Researcher: The target is the ribonuclease P protein component from Verrucomicrobium: MRFPAARRLRSASEFGRVRTEGTTYPGRYVVLGVLRAGEEAPWRSGLITSRKVGGAVQRNLVRRRLREILRATPLAPGVWLVVIARWKAAGATFDELRTDFQKVAKRAGVLVRENPPAQIQAQAQTRVVREEE

The starting antibody Fv, numbered sequentially along each chain, is: VH: QVQLVESGGGVVQPGRSLRLSCAASGFTFEYYPMHWVRQAPGKGLEWVAVMGSFSDSTDYVDSVKGRFTISRDNSKNTLYLQMNRLRAEDTAVYYCARAIPTFTENSFNEFAGDMDVWGQGTTVTVSS VL: DIQMTQSPSSLSASVGDRVTITCRASQGIGTDLGWYQQKPGKAPKRLIYAASILSSGVPSRFSGSGSGTEFTLTISSVQPEDFVTYYCLQYREQRNTFGGGTKVEIK

A model of the two together, with the target as the first chain:
């Protein structure tokens, strides 16, 4: 199943915010642009394919694979994520692409956090967010 | 504390070779494009060469093409510049720099980027 | 290659003055422009990236603006440590290009 349209980044200005206000995390097959839009904002994501990936058929294949990986990967609340396919992505297996995405996503801190104890969860609802893990 | 430290500069005669090194620490070296930039005495900055992430591409300013070779050893977190057939106009301070790749909503430039971290430089003097 | 024309090549100012430096690109580069500060005998330090975004730790008196072919670095109130040299860099292409530099001198 594809993720909801409301969860997609679409406009030039939205991608621009991630580029200018966010942080870029490079990987072997993907690069992630990450913006913390606010703890209560819903997560959103977008995809970019390098023109060096190949023609439209190759780019569409890579996009489908990355959408499947994103669909299977819950993002932390308040994250805007731009997933960028590098030129090497077309030559990767699905497992190589997924493994690279997961490594970079973990380094960028965009994955759903471990369930905290109830006390910590109540503190996060009132303002305090613990870094990393 | 991201750090870059250049070495290997010196004084050499025209036509000779030198190899510069740039030792990287404090970041995952392999993931980032790396550049060489030089500055001749009393002159401005000149971009020299780039090495892409994962050693996947190179490019050079025209004046050094065919004479200089950029390379990286990711196991040693080290960037290199092999400079052959040196000329007097190659006299400069040579800096290495880390770059961050850039993107727009429609495109991604894997090999360009702004240089966010610089080394302190190493001096190359080519004189008779 | 994209040519970067930086002006002026030098200027004189007093502490507290507003300083403006410009760079013009020979073709459109969007916002793929950085501003760098270089003190004598030191490596360049990035001030601005993406034409207008301050690097971490850079004082708010520095600002950048522009897109396409024309770009400006502004220092709203020059301080004693700002009398050094500034460069723009286009990074739209893999083959990067610096502007010629602007030396800001104390009057």
């Amino acid at each position: 199943m594809r993720f909801p349209a409301a969860r997609r980044l679409r406009s030039a200005s939205e991608f621009g915010r991630v580029r200018t206000e966010g942080t870029t995390y490079p990987g072997r097959y993907v690069v992630l642009g990450v913006l913390r839009a606010g703890e209560e904002a819903p997560w959103r994501s977008g995809l970019i394919t390098s023109r060096k990936v190949g023609g439209a058929v190759q780019r569409n294949l890579v996009r489908r694979r990355l959408r499947e990986i994103l669909r299977a990967t819950p993002l932390a609340p308040g994250v805007w994520l731009v997933v960028i396919a590098r030129w090497k992505a077309a030559g990767a297996t699905f497992d190589e692409l997924r493994t690279d995405f997961q490594k970079v996503a973990k380094r960028a801190g965009v994955l759903v956090r471990e369930n905290p104890p109830a006390q910590i969860q109540a503190q996060a609802q009132t303002r305090v967010v613990r870094e990393e893990e | 504390q991201v750090q870059l430290v250049e070495s290997g500069g010196g004084v050499v005669q025209p036509g000779r070779s030198l190899r510069l090194s740039c030792a990287a620490s404090g970041f995952t070296f392999e993931y980032y494009p790396m550049h060489w930039v030089r500055q001749a005495p009393g002159k401005g900055l000149e971009w020299v060469a780039v090495m892409g992430s994962f050693s996947d591409s190179t490019d050079y300013v025209d004046s050094v093409k065919g004479r200089f070779t950029i390379s990286r050893d990711n196991s040693k977190n080290t960037l290199y510049l092999q400079m052959n057939r040196l000329r007097a106009e190659d006299t400069a301070v040579y800096y290495c720099a880390r770059a961050i790749p850039t993107f727009t909503e429609n495109s991604f430039n894997e090999f360009a980027g702004d240089m966010d971290v610089w080394g302190q430089g190493t001096t190359v003097t080519v004189s008779s | 290659d994209i040519q970067m024309t930086q002006s002026p090549s030098s200027l004189s100012a007093s502490v507290g003055d507003r300083v403006t430096i410009t760079c013009r690109a020979s073709q459109g580069i969007g916002t793929d422009l950085g501003w760098y500060q270089q003190k004598p005998g030191k490596a360049p330090k990035r001030l601005i990236y993406a034409a207008s975004i301050l690097s971490s730790g850079v004082p708010s008196r520095f600002s950048g603006s522009g897109s396409g072919t024309e770009f400006t670095l502004t220092i709203s109130s020059v301080q004693p440590e700002d009398f050094v040299t500034y460069y723009c860099l286009q990074y739209r292409e893999q083959r990067n290009t610096f502007g010629g530099g602007t030396k800001v001198e104390i009057k």

Modeller: All structures and outcomes here are computed, with none measured by experiment.

Researcher: What happens with VH tyrosine 31 to lysine and phenylalanine 103 to leucine?

Modeller: The pair is predicted to weaken binding sharply, and no reliable pose emerges. In the baseline, Tyr31 in CDR-H1 rests against target Pro26 and Arg107, while Phe103 in CDR-H3 fills a largely hydrophobic patch of target Val18, Arg19, Gly33, Ile48, Val82 and Ile84. Leucine may underfill that patch, or lysine may repel Arg107.

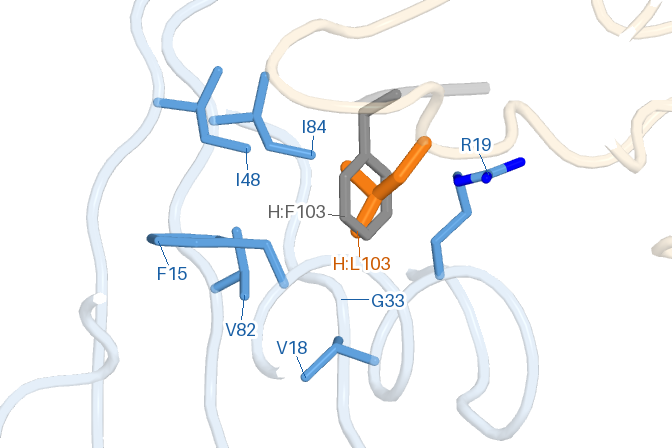
VH phenylalanine 103 to leucine near target Val18, Ile48 and Ile84, with the old side chain gray, the new orange and the target blue. Dashes in these pictures mark polar contacts in a single prediction; the discussion ignores those that don't recur across predictions.

Researcher: And VH tyrosine 31 to arginine, aspartate 56 to methionine and glutamate 105 to arginine?

Modeller: These are predicted to weaken binding. VH Arg31 puts a positive charge near target Arg107. Met56 in CDR-H2 gives up aspartate's salt bridge to target Arg86 and hydrogen bond to Trp87. Arg105 in CDR-H3 reaches the backbone of target Arg10, but this basic surface probably disfavors added positive charge.

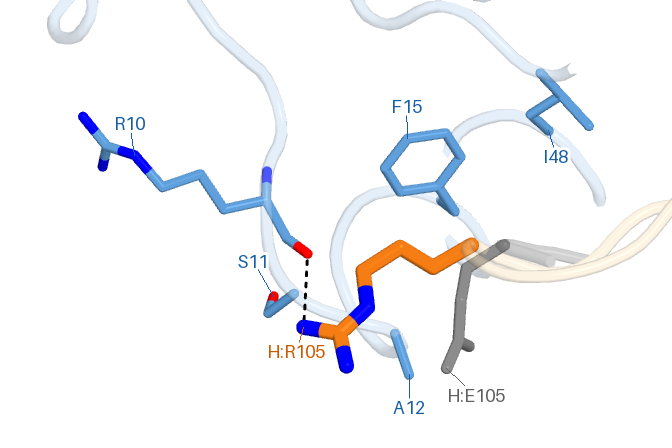
VH glutamate 105 to arginine beside target Arg10, Ser11, Ala12 and Phe15.

Researcher: What about VH glutamate 105 to threonine and glutamate 110 to aspartate?

Modeller: Predicted binding stays about the same, so the baseline stands. VH Thr105 keeps target Phe15 but loses Ala12. The shorter Asp110, also in CDR-H3, exchanges contacts with target Ser50, Arg86 and Trp87 for a salt bridge to Lys52. Having several basic partners nearby may make that exchange tolerable.

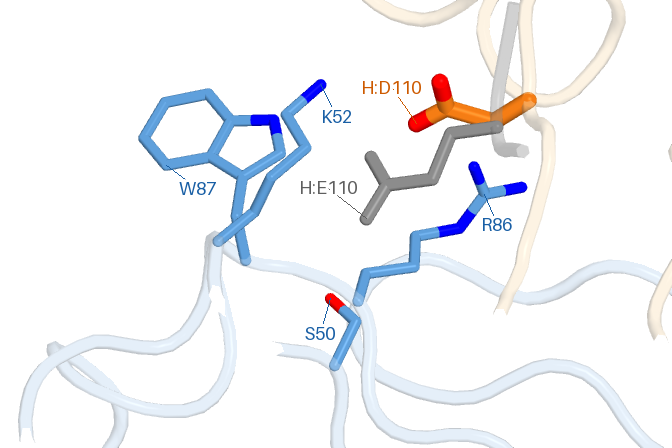
VH glutamate 110 to aspartate among target Ser50, Lys52, Arg86 and Trp87.

Researcher: How does a candidate with VH aspartate 56 to serine, phenylalanine 103 to methionine and phenylalanine 111 to tyrosine fare?

Modeller: It is predicted to weaken binding. VH Ser56 loses the salt bridge and only grazes target Trp87, while Tyr111 in CDR-H3 loses the packing on target Lys52 and Trp87. Met103 keeps most of the hydrophobic patch but drops the backbone hydrogen bond to target Arg19. The pose also shifts, so no single loss can be blamed.

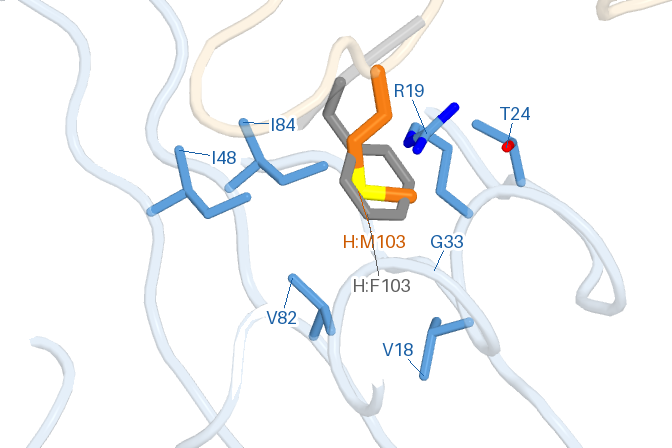
VH phenylalanine 103 to methionine near target Val18, Arg19, Ile48, Val82 and Ile84.

Researcher: Take VH serine 53 to aspartate and serine 107 to alanine, with VL threonine 31 to arginine.

Modeller: Together they are predicted to weaken binding. VH Asp53 in CDR-H2 gains a salt bridge to target Arg86, but VH Asp56 loses its own as the pose moves. Ala107 in CDR-H3 settles against target Arg51. VL Arg31 in CDR-L1 forfeits threonine's hydrogen bond to target Arg19, which may contribute.

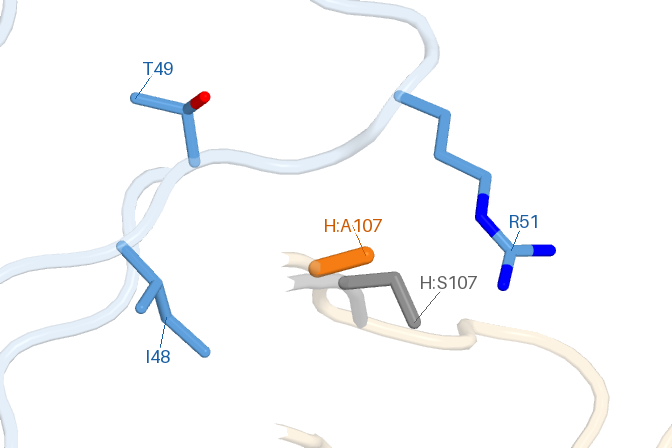
VH serine 107 to alanine near target Ile48, Thr49 and Arg51.

Researcher: What comes of VH tyrosine 31 to glutamate, glutamate 105 to glycine and methionine 115 to isoleucine?

Modeller: They are predicted to weaken binding greatly, leaving no dependable pose. Glutamate might seem suited to target Arg107, but it removes the ring lying on target Pro26. Glycine removes the side chain that met target Ala12 and Phe15. VH Met115 had no stable contact, so any effect there is probably indirect.

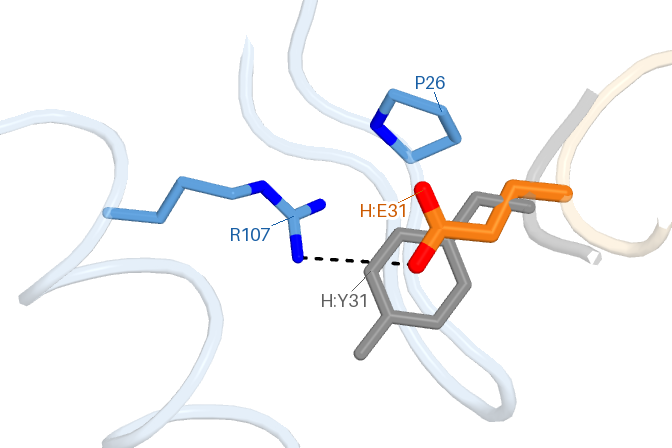
VH tyrosine 31 to glutamate beside target Pro26 and Arg107.

Researcher: And VH glutamate 105 to phenylalanine, asparagine 106 to glycine and phenylalanine 111 to leucine?

Modeller: This CDR-H3 trio is predicted to strengthen binding and becomes the baseline. VH Phe105 covers target Arg10 and Ser11 as well as Ala12 and Phe15, and a ring plausibly suits those two nonpolar helix residues. Gly106 still just brushes target Ile48, and Leu111 lets go of Lys52 and Trp87. The pose shifts: VH Tyr31 leaves target Arg107 for Arg28 and a backbone hydrogen bond to Arg86, while VH Asp56 loses its bridge to Arg86. The credit cannot be divided.

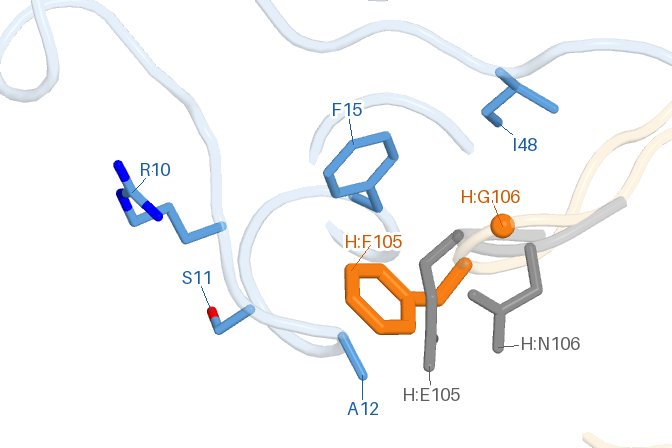
VH glutamate 105 to phenylalanine and asparagine 106 to glycine near target Arg10, Ala12, Phe15 and Ile48.

Researcher: What about VH tyrosine 31 to phenylalanine, phenylalanine 54 to valine and phenylalanine 108 to proline?

Modeller: That candidate is predicted to weaken binding substantially. VH Phe31 preserves tyrosine's contacts, making the other two likelier causes. Val54 in CDR-H2 leaves target Arg28 for Arg86. Pro108 in CDR-H3 keeps target Ile84 but trades Val31 for Ile48 and Ser50, and may distort the loop.

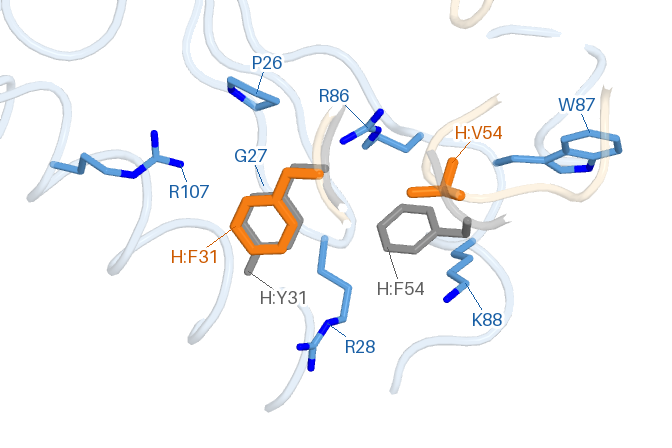
VH tyrosine 31 to phenylalanine and phenylalanine 54 to valine near target Pro26, Arg28, Arg86 and Lys88.

Researcher: How about VH aspartate 114 to valine and VL glycine 30 to serine?

Modeller: The pair is predicted to strengthen binding greatly, and both substitutions join the baseline. Neither position, in CDR-H3 and CDR-L1 respectively, holds a contact before or after. Elsewhere, VH Asp56 gains a salt bridge to target Lys52, and VH Phe103 loses target Gly33. These contacts hardly explain so large a gain, though altered loop shape might.

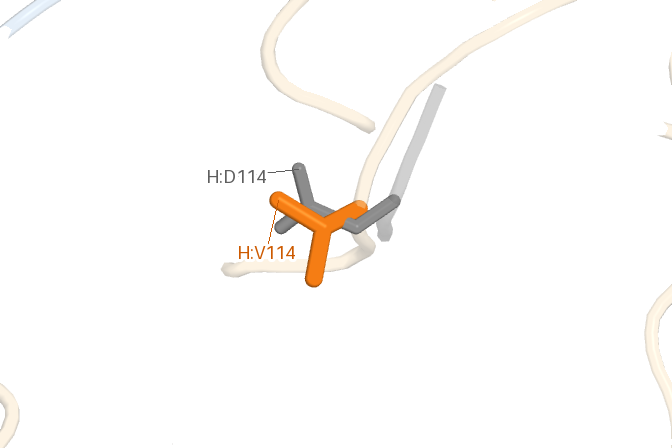
VH aspartate 114 to valine, with no target residue close enough to draw.

Researcher: And VH tyrosine 31 to serine, phenylalanine 103 to arginine and glycine 106 to asparagine?

Modeller: These are predicted to weaken binding severely, with no trustworthy pose. Arginine would bring a charge into the hydrophobic patch, next to target Arg19, and serine removes the ring from the target's Pro26 to Arg28 loop. Either could be costly. VH Asn106 simply restores the starting residue.

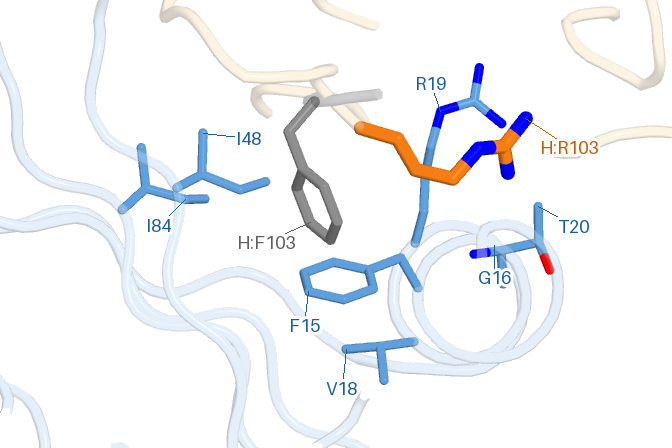
VH phenylalanine 103 to arginine, laid onto the baseline pose near target Val18, Arg19, Ile48 and Ile84.

Researcher: What do VH serine 53 to glycine, glycine 106 to serine and VL arginine 92 to lysine do?

Modeller: They leave predicted binding essentially unchanged and are not kept. VH Gly53 loses a faint touch on target Arg86, VH Ser106 skims target Ile48 as glycine did, and VL position 92 in CDR-L3 makes no lasting contact either way. These modest substitutions appear tolerated.

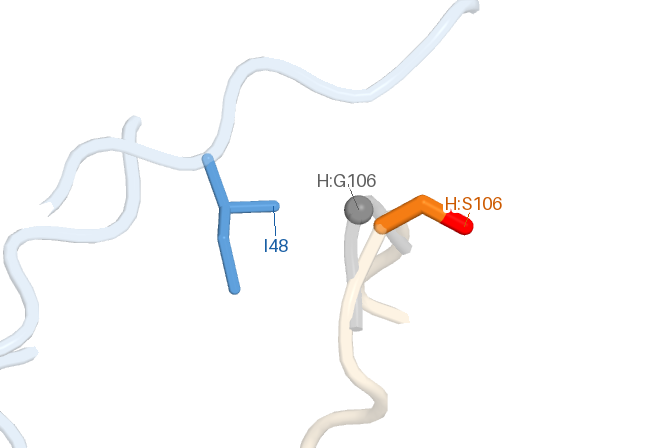
VH glycine 106 to serine beside target Ile48.

Researcher: What about VH tyrosine 31 to serine with proline 101 to asparagine?

Modeller: This pairing is predicted to weaken binding markedly. VH Ser31 retains target Pro26 and the backbone hydrogen bond to Arg86, but loses Gly27 and Arg28. Asn101 in CDR-H3 gives up proline's packing on target Pro26. Both remove cover from one target loop, and losing proline may also loosen CDR-H3.

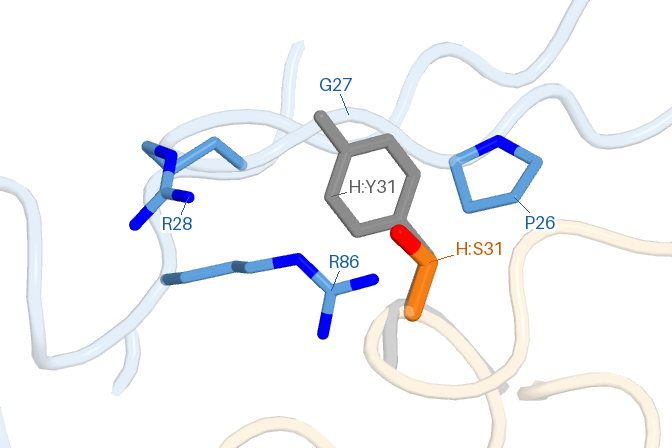
VH tyrosine 31 to serine beside target Pro26, Gly27, Arg28 and Arg86.

Researcher: Consider VH aspartate 56 to tyrosine and threonine 104 to alanine, with VL alanine 50 to asparagine.

Modeller: The combination is predicted to strengthen binding, and all three carry forward. VH Tyr56 replaces the salt bridge to target Lys52 with packing on Lys52 and Trp87, both natural partners for a ring. VL Asn50 in CDR-L2 keeps touching target Thr20 and adds hydrogen bonds to the backbone of Arg19 and Thr20. VH Ala104, like threonine, only grazes the target. The new contacts plausibly help, though neither substitution is isolated.

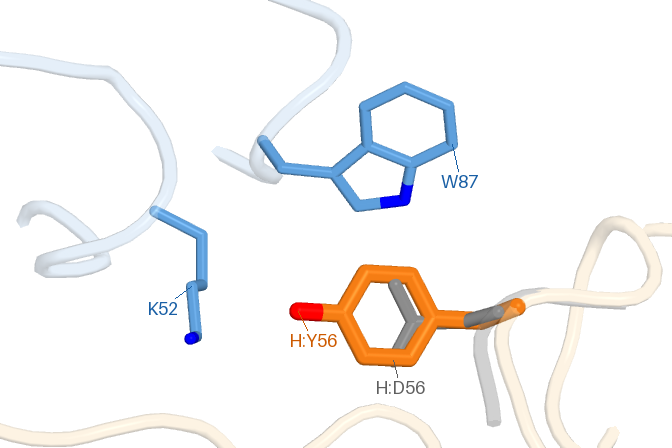
VH aspartate 56 to tyrosine beside target Lys52 and Trp87.

Researcher: And VH phenylalanine 103 to tyrosine and phenylalanine 105 to tyrosine, with VL threonine 31 to glycine?

Modeller: Little changes in predicted binding, and the baseline stays. VH Tyr103 keeps most of the patch, exchanging target Val18 for Phe15. VH Tyr105 holds target Phe15 but loses Ser11 and Ala12. VL Gly31 drops a marginal contact, while VL Asn50 gains a hydrogen bond to target Arg19. Retaining the rings may be enough.

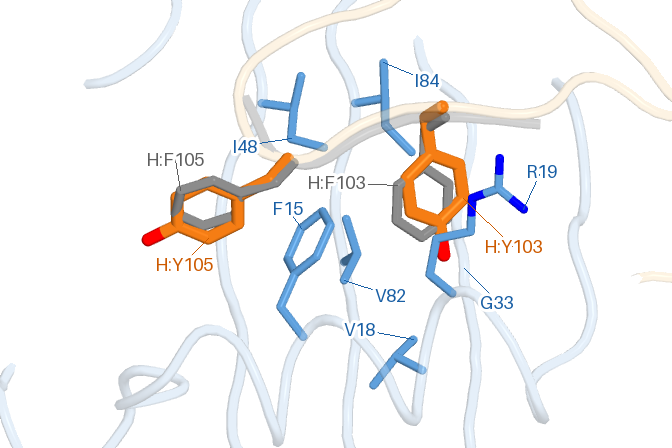
VH phenylalanines 103 and 105 to tyrosine near target Phe15, Val18, Arg19 and Ile48.

Researcher: What follows from VH glutamate 30 to alanine, tyrosine 32 to phenylalanine and serine 53 to aspartate?

Modeller: The set is predicted to weaken binding. In CDR-H1, Ala30 loses the salt bridge to target Arg28, while Phe32 keeps target Pro26. VH Asp53 again pairs with target Arg86, but this time VH Glu110 loses that partner. The added acid seems to replace a bridge, leaving the loss at Arg28 uncompensated.

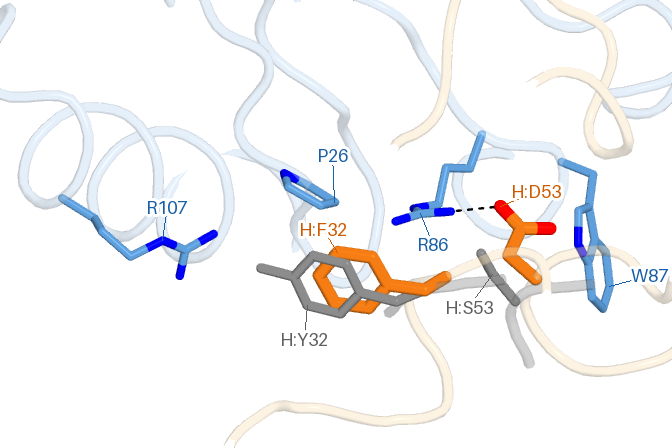
VH tyrosine 32 to phenylalanine and serine 53 to aspartate near target Pro26 and Arg86.

Researcher: What about VH phenylalanine 103 to aspartate and phenylalanine 105 to tryptophan, with VL threonine 31 to glutamine?

Modeller: They are predicted to weaken binding drastically, and no credible pose remains. Burying aspartate against target Val18, Ile48, Val82 and Ile84 is the likeliest problem, although tryptophan might crowd target Phe15. VL Thr31 had only brushed target Thr20.

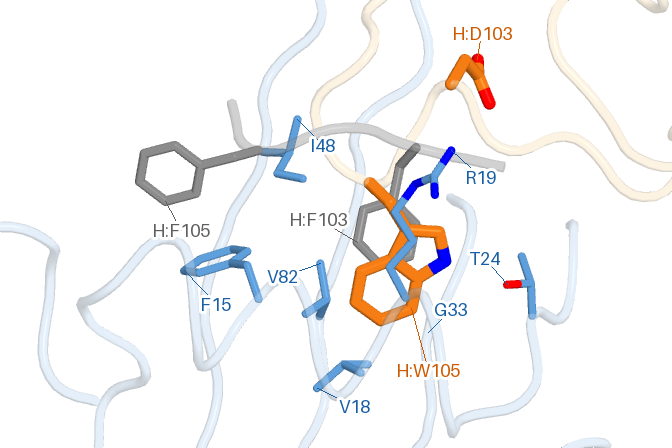
VH phenylalanine 105 to tryptophan and phenylalanine 103 to aspartate, laid onto the baseline pose near target Phe15, Val18 and Ile48.

Researcher: Which candidate is best overall?

Modeller: The one carrying VH Tyr56, Ala104, Phe105, Gly106, Leu111 and Val114, with VL Ser30 and Asn50. It has a confidently modelled interface and is predicted to bind far more strongly than the starting design: VH: QVQLVESGGGVVQPGRSLRLSCAASGFTFEYYPMHWVRQAPGKGLEWVAVMGSFSYSTDYVDSVKGRFTISRDNSKNTLYLQMNRLRAEDTAVYYCARAIPTFAFGSFNELAGVMDVWGQGTTVTVSS VL: DIQMTQSPSSLSASVGDRVTITCRASQGISTDLGWYQQKPGKAPKRLIYNASILSSGVPSRFSGSGSGTEFTLTISSVQPEDFVTYYCLQYREQRNTFGGGTKVEIK

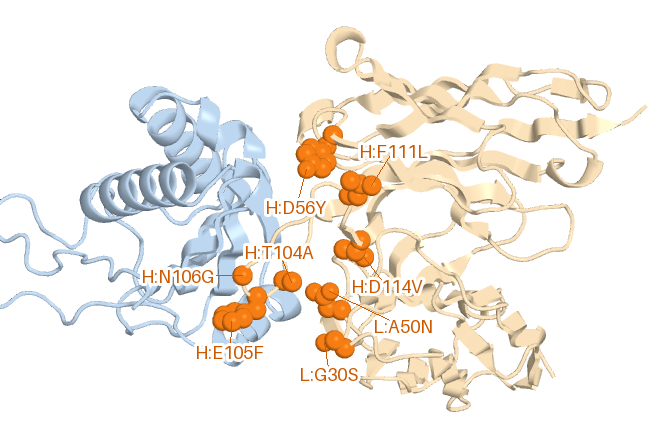
The final complex, with the target pale blue, the binder pale orange and side chains that differ from the start as orange spheres.

Researcher: So what does this target want from a binder?

Modeller: The predictions favor aromatic rings on its nonpolar surfaces: phenylalanine or tyrosine at VH 103 against target Ile48, Val82 and Ile84, and at VH 105 against target Phe15, with VH Phe108 on target Val31 and Ile84. They also favor VH Tyr31 and Pro101 at target Pro26, VH Phe54 at target Arg28, and VH Tyr56 at target Lys52 and Trp87.

Around these, the favored design pairs VH Glu30, VH Glu110 and VL Asp32 with target Arg28, Arg86 and Arg19 respectively, while VL Asn50 hydrogen-bonds to the target backbone. It also retains VH Val114 and VL Ser30, whose joint benefit is unexplained.

Because substitutions come in groups, each preference is an inference. The predictions argue against charged or nonaromatic residues at VH 31 and 103, extra positive charge facing this basic target, and another acid crowding target Arg86.